How does a small protein grip a helical surface on which acids, bases and greasy side chains lie side by side? It has to pair charges and cover nonpolar patches without stranding a polar group away from water. That is the problem this DUF1140 family protein poses for a nanobody.

Target sequence: MTTTDKIVQDYQIKLLKIIFKEIDNLMTKKENADINANKLAENGNSVRTSAYWKSVGNAEFYIKEIYQKLSALAEIDRLFHWSDRLHQEQLKFVSKYPKVMEKYRQTNIAGQ

Starting nanobody: DVQLVESGGGSVQAGGSLRLSCAASGKTFSIRAMGWFRQAPGKEREGVAAGTVSGRTTYYADSVKGRFTVSLDNAENTVYLQMNSLKPEDTALYYCAAERDGFGLLDRPEDYDYWGQGTQVTVSS

Modelled complex:
Amino acid sequence: MTTTDKIVQDYQIKLLKIIFKEIDNLMTKKENADINANKLAENGNSVRTSAYWKSVGNAEFYIKEIYQKLSALAEIDRLFHWSDRLHQEQLKFVSKYPKVMEKYRQTNIAGQ
Amino acid sequence: DVQLVESGGGSVQAGGSLRLSCAASGKTFSIRAMGWFRQAPGKEREGVAAGTVSGRTTYYADSVKGRFTVSLDNAENTVYLQMNSLKPEDTALYYCAAERDGFGLLDRPEDYDYWGQGTQVTVSS
């Protein structure tokens, strides 16, 4: 592996880590919105109030933002070559968010 | 857990209408999307119509657009499928399904966590 190849791989991994961190933050926000929506439904004796629907809407918004980040990830993957180092970073994220990475695969396949 | 029970199936002549219902029970406030799938003999299960519980996003198969309408009554935890201008090709076992994560594609059966037993719709010439 050349010095140039190592520099390109370091840059790829840096970009991947940034996008994974953004997705991780959005996942936390989505999970918190779901918890809040469920708590509001339980406290309201299963009556679904406007506050409940706002929390559900927030979760849907964060999911849309996550899909935008997955599209950006797909563009980065298209611009750079596969490597074992890149794969290992992806596997770390897959173990944490397997369903999100399944959507990344589907989005990447559909976009190609 | 969530349990889904379909009703409203039956036999009708081509051009007729049917309204399917799917009542959800259990931890229904965790559901993020609901939809209808169908399977004709010898064919794979296919998505028919689905939507998010907020109503902001819906899916319709091309073969049913303009004829079928999915709607959710969240006060009664019930999803409906209004089927108009029915054709013999619509003959199938219709399943209700629900998805709790919100990440699912509305037309993908693999993304749905809960399934009903199905209700038969038969459309004769």

Residues are numbered sequentially along each chain, not by an antibody scheme, and every mutation is in the nanobody. All the structures and binding outcomes here come from prediction, and none has been measured in the lab.

At the start, the nanobody's CDR1 loop lies against the target's D34, N38 and Y52, CDR2 meets W53 and E60, and CDR3 reaches M27, I63 and K99. Each trial is compared with the working design, the best one so far.

## Trial 1: Tyrosine at 32

What does R32→Y do in CDR1? Predicted affinity is far lower. The arginine forms a salt bridge with the target's D34 and a hydrogen bond with N38, while the tyrosine variant has no reliable pose. A bulky, neutral ring probably cannot replace a positive group beside that acid.

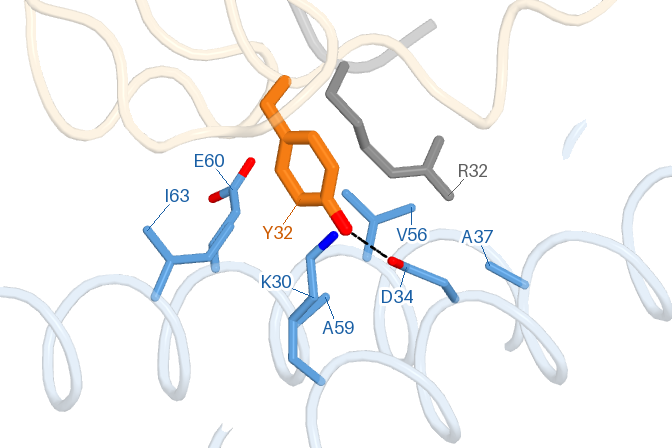
R32→Y near the target's K30, D34 and V56, with the old side chain gray, the new one orange and target residues blue. Each close-up shows one of several predicted models, with close polar atoms joined by dashes; the text goes by what most predictions agree on, which may be fewer bonds.

## Trial 2: Positions 28 and 56

How does T28→I + R56→K fare, in CDR1 and CDR2? The prediction hardly moves. Isoleucine gives up threonine's hydrogen bond to the target's R48, and lysine, like the arginine before it, only grazes the target's E60. Neither original side chain seems essential, and the starting design stays.

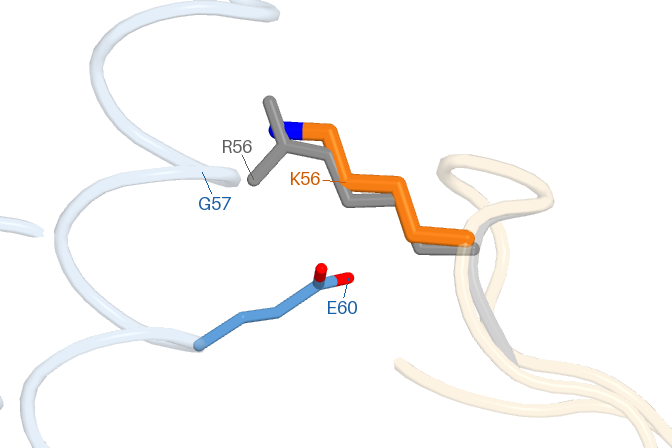
R56→K beside the target's G57 and E60.

## Trial 3: Phenylalanine at 30

What happens with S30→F in CDR1? It comes out behind in the prediction. The serine only brushes the target's N38, and with phenylalanine the complex cannot be placed with confidence. A large ring may crowd this polar spot.

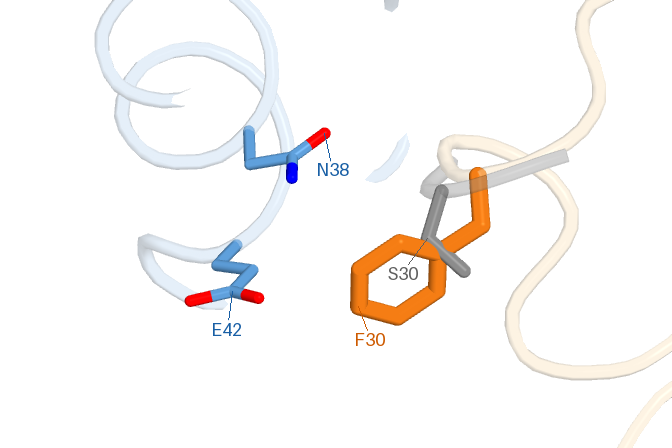
S30→F near the target's N38 and E42.

## Trial 4: Positions 32 and 52

What if R32→Y is joined by T52→A in CDR2? Predicted affinity is much lower, again with no trustworthy pose. The nanobody's T52 has only glancing contact with the target's E60. Losing arginine's bonds to D34 and N38 could explain the result, since R32→Y does similar damage alone.

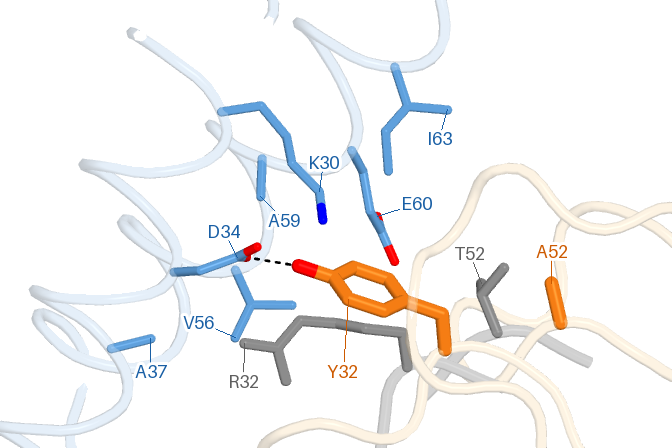
R32→Y + T52→A, with the target's D34, V56 and E60.

## Trial 5: Threonine at 54

Does S54→T in CDR2 make a difference? Predicted affinity is higher, and this becomes the working design. Threonine keeps serine's hydrogen bond to the target's E60 and also packs against it, while the nanobody's T52 now does both as well. The added methyl group plausibly gives a closer fit and steadies the loop.

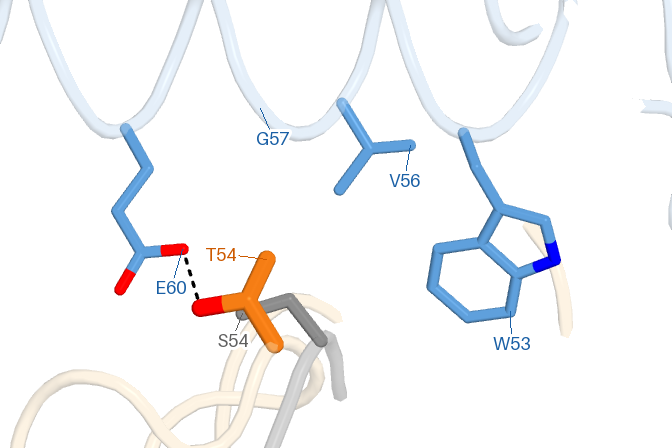
S54→T beside the target's W53, V56, G57 and E60.

## Trial 6: Positions 53 and 103

What comes of V53→D in CDR2 + F103→I in CDR3? The pair falls far behind in the prediction and yields no dependable pose. Valine normally rests on the target's W53, and phenylalanine on a largely nonpolar patch including M27, I63 and Y67. A carboxylate against tryptophan could be costly, as could a smaller, branched residue on that patch, but the effects cannot be separated.

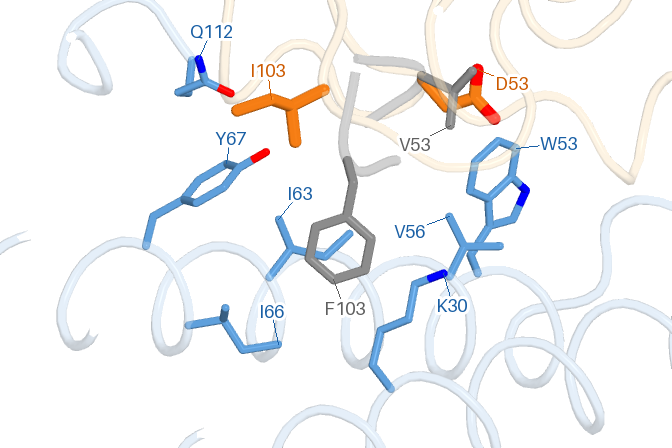
V53→D + F103→I laid onto the earlier design's pose, with the target's W53, I63 and Y67.

## Trial 7: Positions 54 and 108

How about T54→G in CDR2 + R108→K in CDR3? Predicted affinity is lower. Glycine bonds to the target's E60 through its backbone but loses threonine's packing, and lysine drops arginine's contacts with the target's Q106. The nanobody's R56 finds new contacts with E60 and F61, apparently too little to compensate, while its R32 slips off the target's V56.

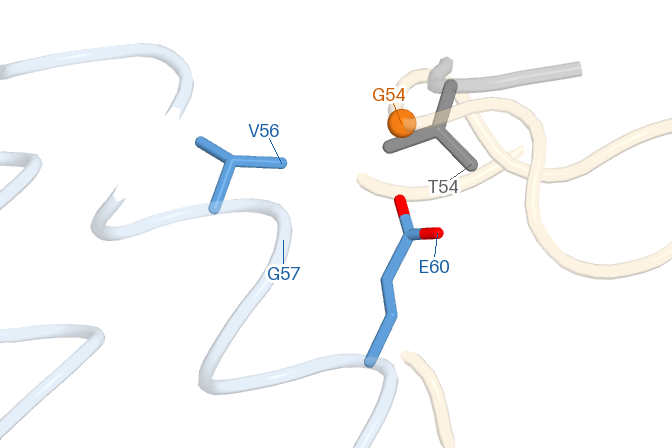
T54→G near the target's V56, G57 and E60.

## Trial 8: Positions 58 and 103

What does T58→S in CDR2 + F103→L in CDR3 bring? The pair comes out ahead in the prediction, and both mutations are carried forward. Position 58 has no lasting target contact either way. Leucine keeps the target's M27, I63 and V100, gives up some of the ring's packing, and adds contact with K99 and a backbone hydrogen bond to K103.

The nanobody's E99 also gains a salt bridge to the target's K99, while R108 loses its hydrogen bond to Q106. Leucine may let CDR3 settle more comfortably, though this trial does not isolate it.

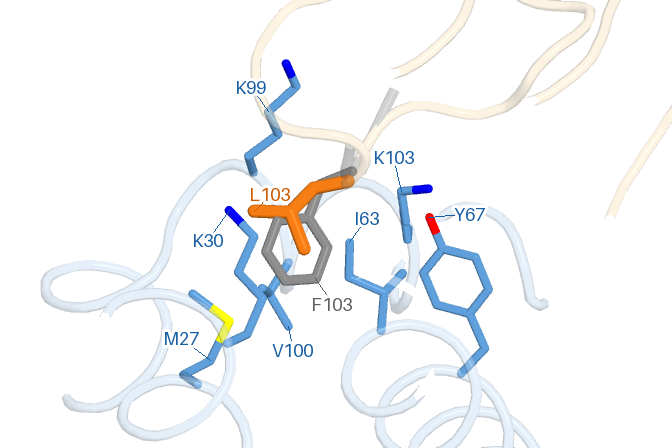
F103→L among the target's M27, I63, Y67, K99 and V100.

## Trial 9: Positions 54 and 108 revisited

How does T54→G + R108→K behave in the new working design? Once more, predicted affinity is lower. Glycine again loses the packing on the target's E60. The nanobody's R108 now forms a salt bridge with the target's E102, which the shorter lysine does not hold despite its matching charge. Either loss could matter.

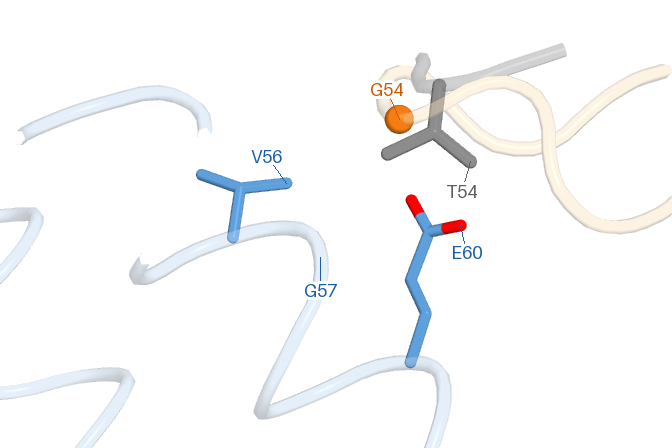
T54→G with the target's V56, G57 and E60.

## Trial 10: Positions 54 and 56

And T54→G + R56→V, both in CDR2? This variant trails in the prediction. Valine packs on the target's E60 and F61, and the loop's backbone bonds to E60. But threonine's packing is gone, and the nanobody's F29 and R32 lose contacts over in CDR1. Glycine at 54 has now come out behind with different partners, making it the likely cause.

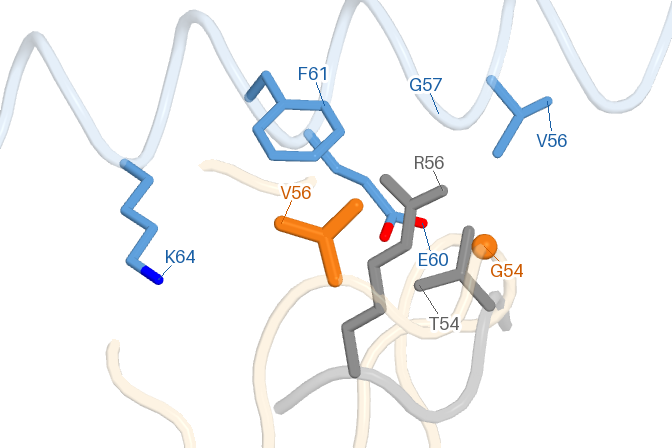
T54→G + R56→V near the target's E60, F61 and K64.

## Trial 11: Isoleucine at 108

What does R108→I do alone in CDR3? Predicted affinity is about the same, and arginine stays. The salt bridge to the target's E102 gives way to packing on Q106, and the nanobody's T57 picks up a hydrogen bond to E60. The bridge seems replaceable, which points further toward position 54 in trials 7 and 9.

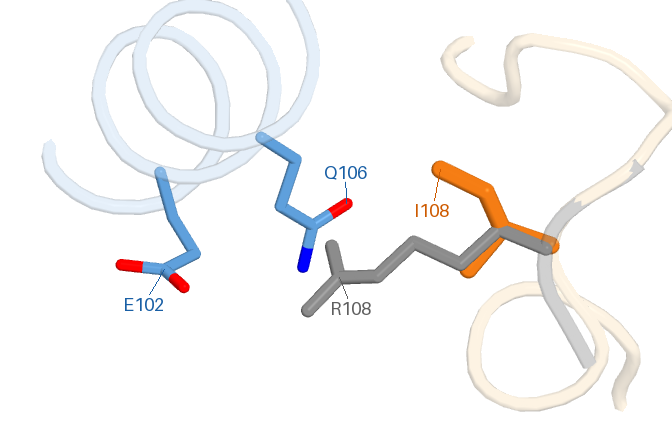
R108→I beside the target's E102 and Q106.

## Trial 12: Positions 32 and 54

Where does R32→T + T54→S land? It is far behind in the prediction, without a credible pose. Threonine at 32 is uncharged and probably too short to take over arginine's contacts with the target's D34, N38 and V56. Serine at 54 undoes the gain of trial 5, but the starting design has a pose with that serine, so suspicion falls mainly on position 32.

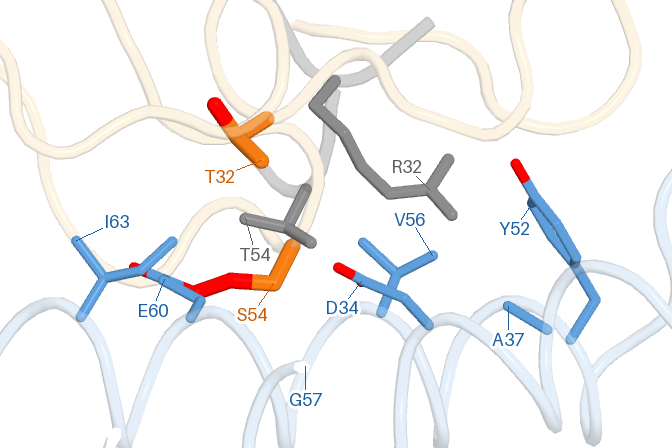
R32→T + T54→S, with the target's D34, V56 and E60.

## Trial 13: Positions 29 and 106

What follows from F29→Y in CDR1 + L106→P in CDR3? Predicted affinity is higher, and both mutations join the working design. Tyrosine keeps the ring's packing on the target's N38, A41, E42, R48 and Y52, reaches S46, and adds a hydrogen bond to E42. Its hydroxyl appears to suit this polar rim.

The nanobody's residue 106 makes no sustained target contact before or after, though proline could contribute by stiffening CDR3. The gain comes despite the nanobody's E99 losing its salt bridge.

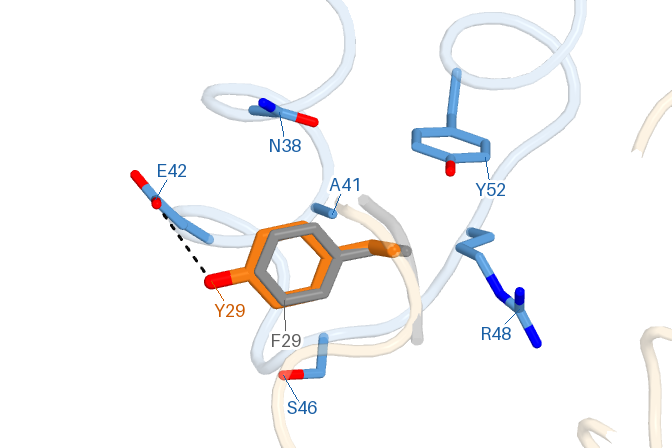
F29→Y among the target's N38, A41, E42, S46, R48 and Y52.

## Trial 14: Positions 56 and 105

How does R56→G in CDR2 + L105→I in CDR3 compare? The two designs are roughly level in the prediction, so neither mutation is kept. Contacts from the nanobody's positions 56 and 52 to the target's E60 vanish, while isoleucine adds E102 to leucine's packing on K103 and Q106. The changes may cancel out, or these contacts may count for little.

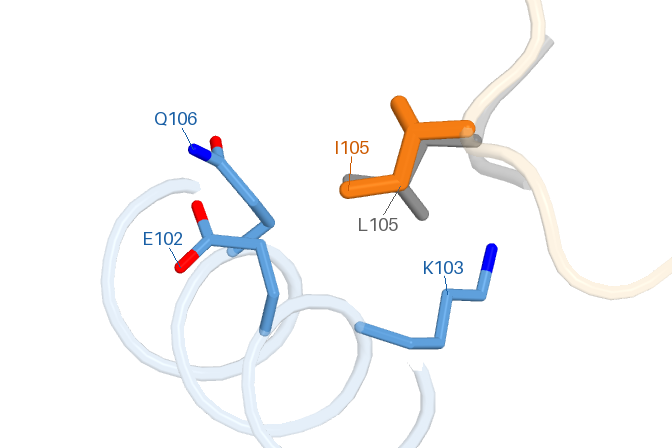
L105→I against the target's E102, K103 and Q106.

## Trial 15: Positions 29 and 105

What about Y29→I + L105→F? Predicted affinity is much lower. Isoleucine still touches the target's A41 and R48 and keeps the backbone bond to Y52, but loses the rest of the ring's packing and the hydrogen bond to E42. Phenylalanine at 105 touches the same residues as isoleucine does in trial 14, so the missing ring at 29 is the likelier cause.

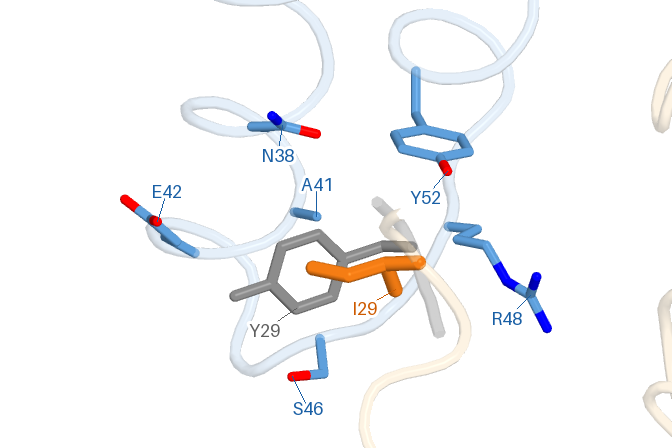
Y29→I near the target's A41, E42, R48 and Y52.

## Trial 16: Positions 32 and 103

What is the effect of R32→K + L103→F? The pair ends up far behind in the prediction. Lysine keeps the salt bridge to the target's D34 but loses N38 and V56, while phenylalanine returns to the patch around I63, I66 and Y67. Reversing the leucine mutation may account for part of the drop. Its size suggests that position 32 also needs arginine's reach and hydrogen bonding, beyond charge alone.

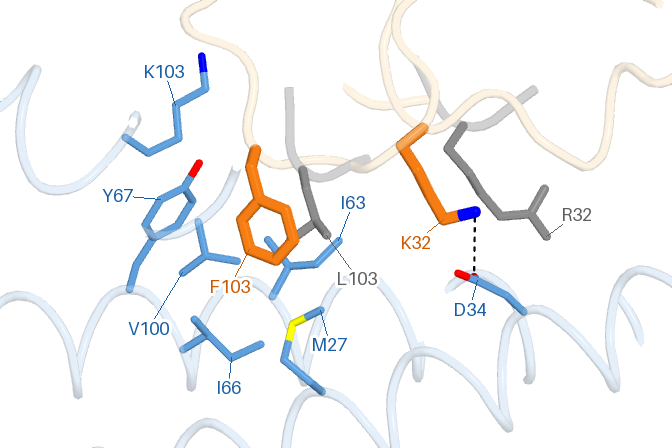
R32→K + L103→F, with the target's M27, D34, I63 and Y67.

## Trial 17: Positions 54 and 103

How does T54→N + L103→Y do? Predicted affinity is lower. Asparagine hydrogen bonds to the target's E60 without packing on it, and the nanobody's T52 lets go of E60. Tyrosine keeps M27, K30 and I63 and gains K103 and a backbone bond to Y67, but loses K99. A looser CDR2 or an awkward ring could each explain the result.

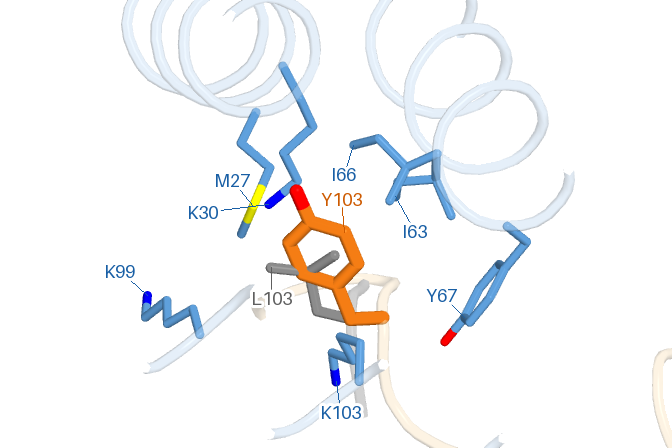
L103→Y among the target's M27, K30, I63, Y67 and K103.

## Trial 18: Positions 29 and 108

What happens with Y29→F + R108→Y? It comes out behind in the prediction. Phenylalanine loses the hydrogen bond to the target's E42 and the contact with S46, and tyrosine at 108 gives up E102 without finding another partner. Since 108 tolerates isoleucine, the missing hydroxyl at 29 is a plausible cause, though unproven.

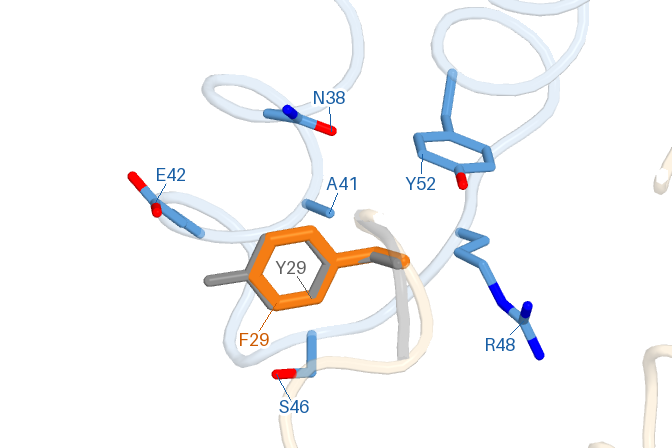
Y29→F beside the target's E42, S46 and Y52.

## Trial 19: Threonine at 58

What does S58→T do in CDR2? Predicted affinity is essentially unchanged, and serine stays. Neither residue holds a contact with the target. This isolated reversal suggests that leucine at 103 supplies the gain in trial 8.

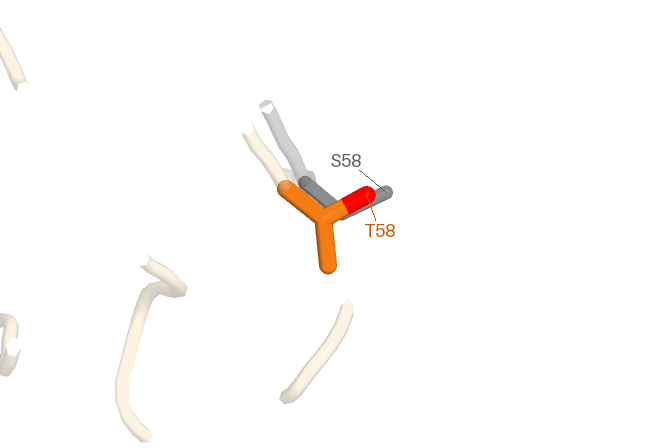
S58→T, with no target residue close enough to be drawn.

## What this target wants

The best design overall is the one from trial 13, carrying F29→Y + S54→T + T58→S + F103→L + L106→P. Its predicted affinity is far higher than the starting nanobody's, and its interface is modelled with confidence.

Final nanobody: DVQLVESGGGSVQAGGSLRLSCAASGKTYSIRAMGWFRQAPGKEREGVAAGTVTGRTSYYADSVKGRFTVSLDNAENTVYLQMNSLKPEDTALYYCAAERDGLGLPDRPEDYDYWGQGTQVTVSS

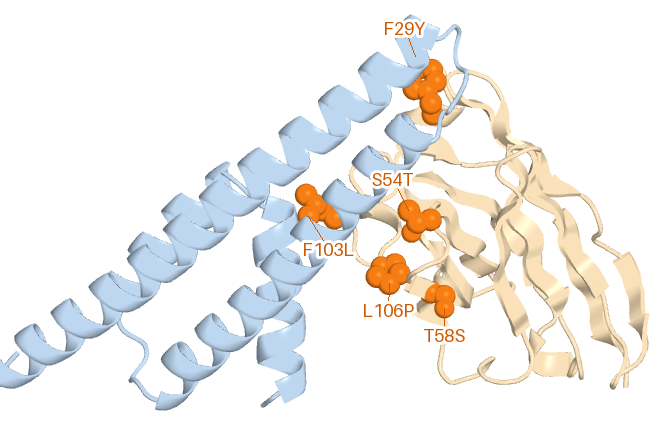
The final complex, with the target pale blue, the nanobody pale orange and side chains that differ from the start as orange spheres.

In CDR1, the predictions favor arginine at 32, spanning the target's D34, N38 and V56; every variant that replaces it falls far behind. They also favor a ring at 29, probably best as tyrosine, which can hydrogen bond to the target's E42.

In CDR2, threonine is preferred at 54, where it both bonds to and packs on the target's E60. In CDR3, leucine appears to suit position 103, against the target's M27, I63 and K99. The nanobody's V53 and framework N74 rest on the target's W53, and its D101 pairs with the target's K99, though none of these is tested alone.

Nanobody positions 28, 56, 58, 105 and 108 each accept some change at little predicted cost. The predictions argue against replacing R32, removing the ring at 29, or putting phenylalanine at 30 or glycine at 54, and more tentatively against an acid at 53 or a ring at 103.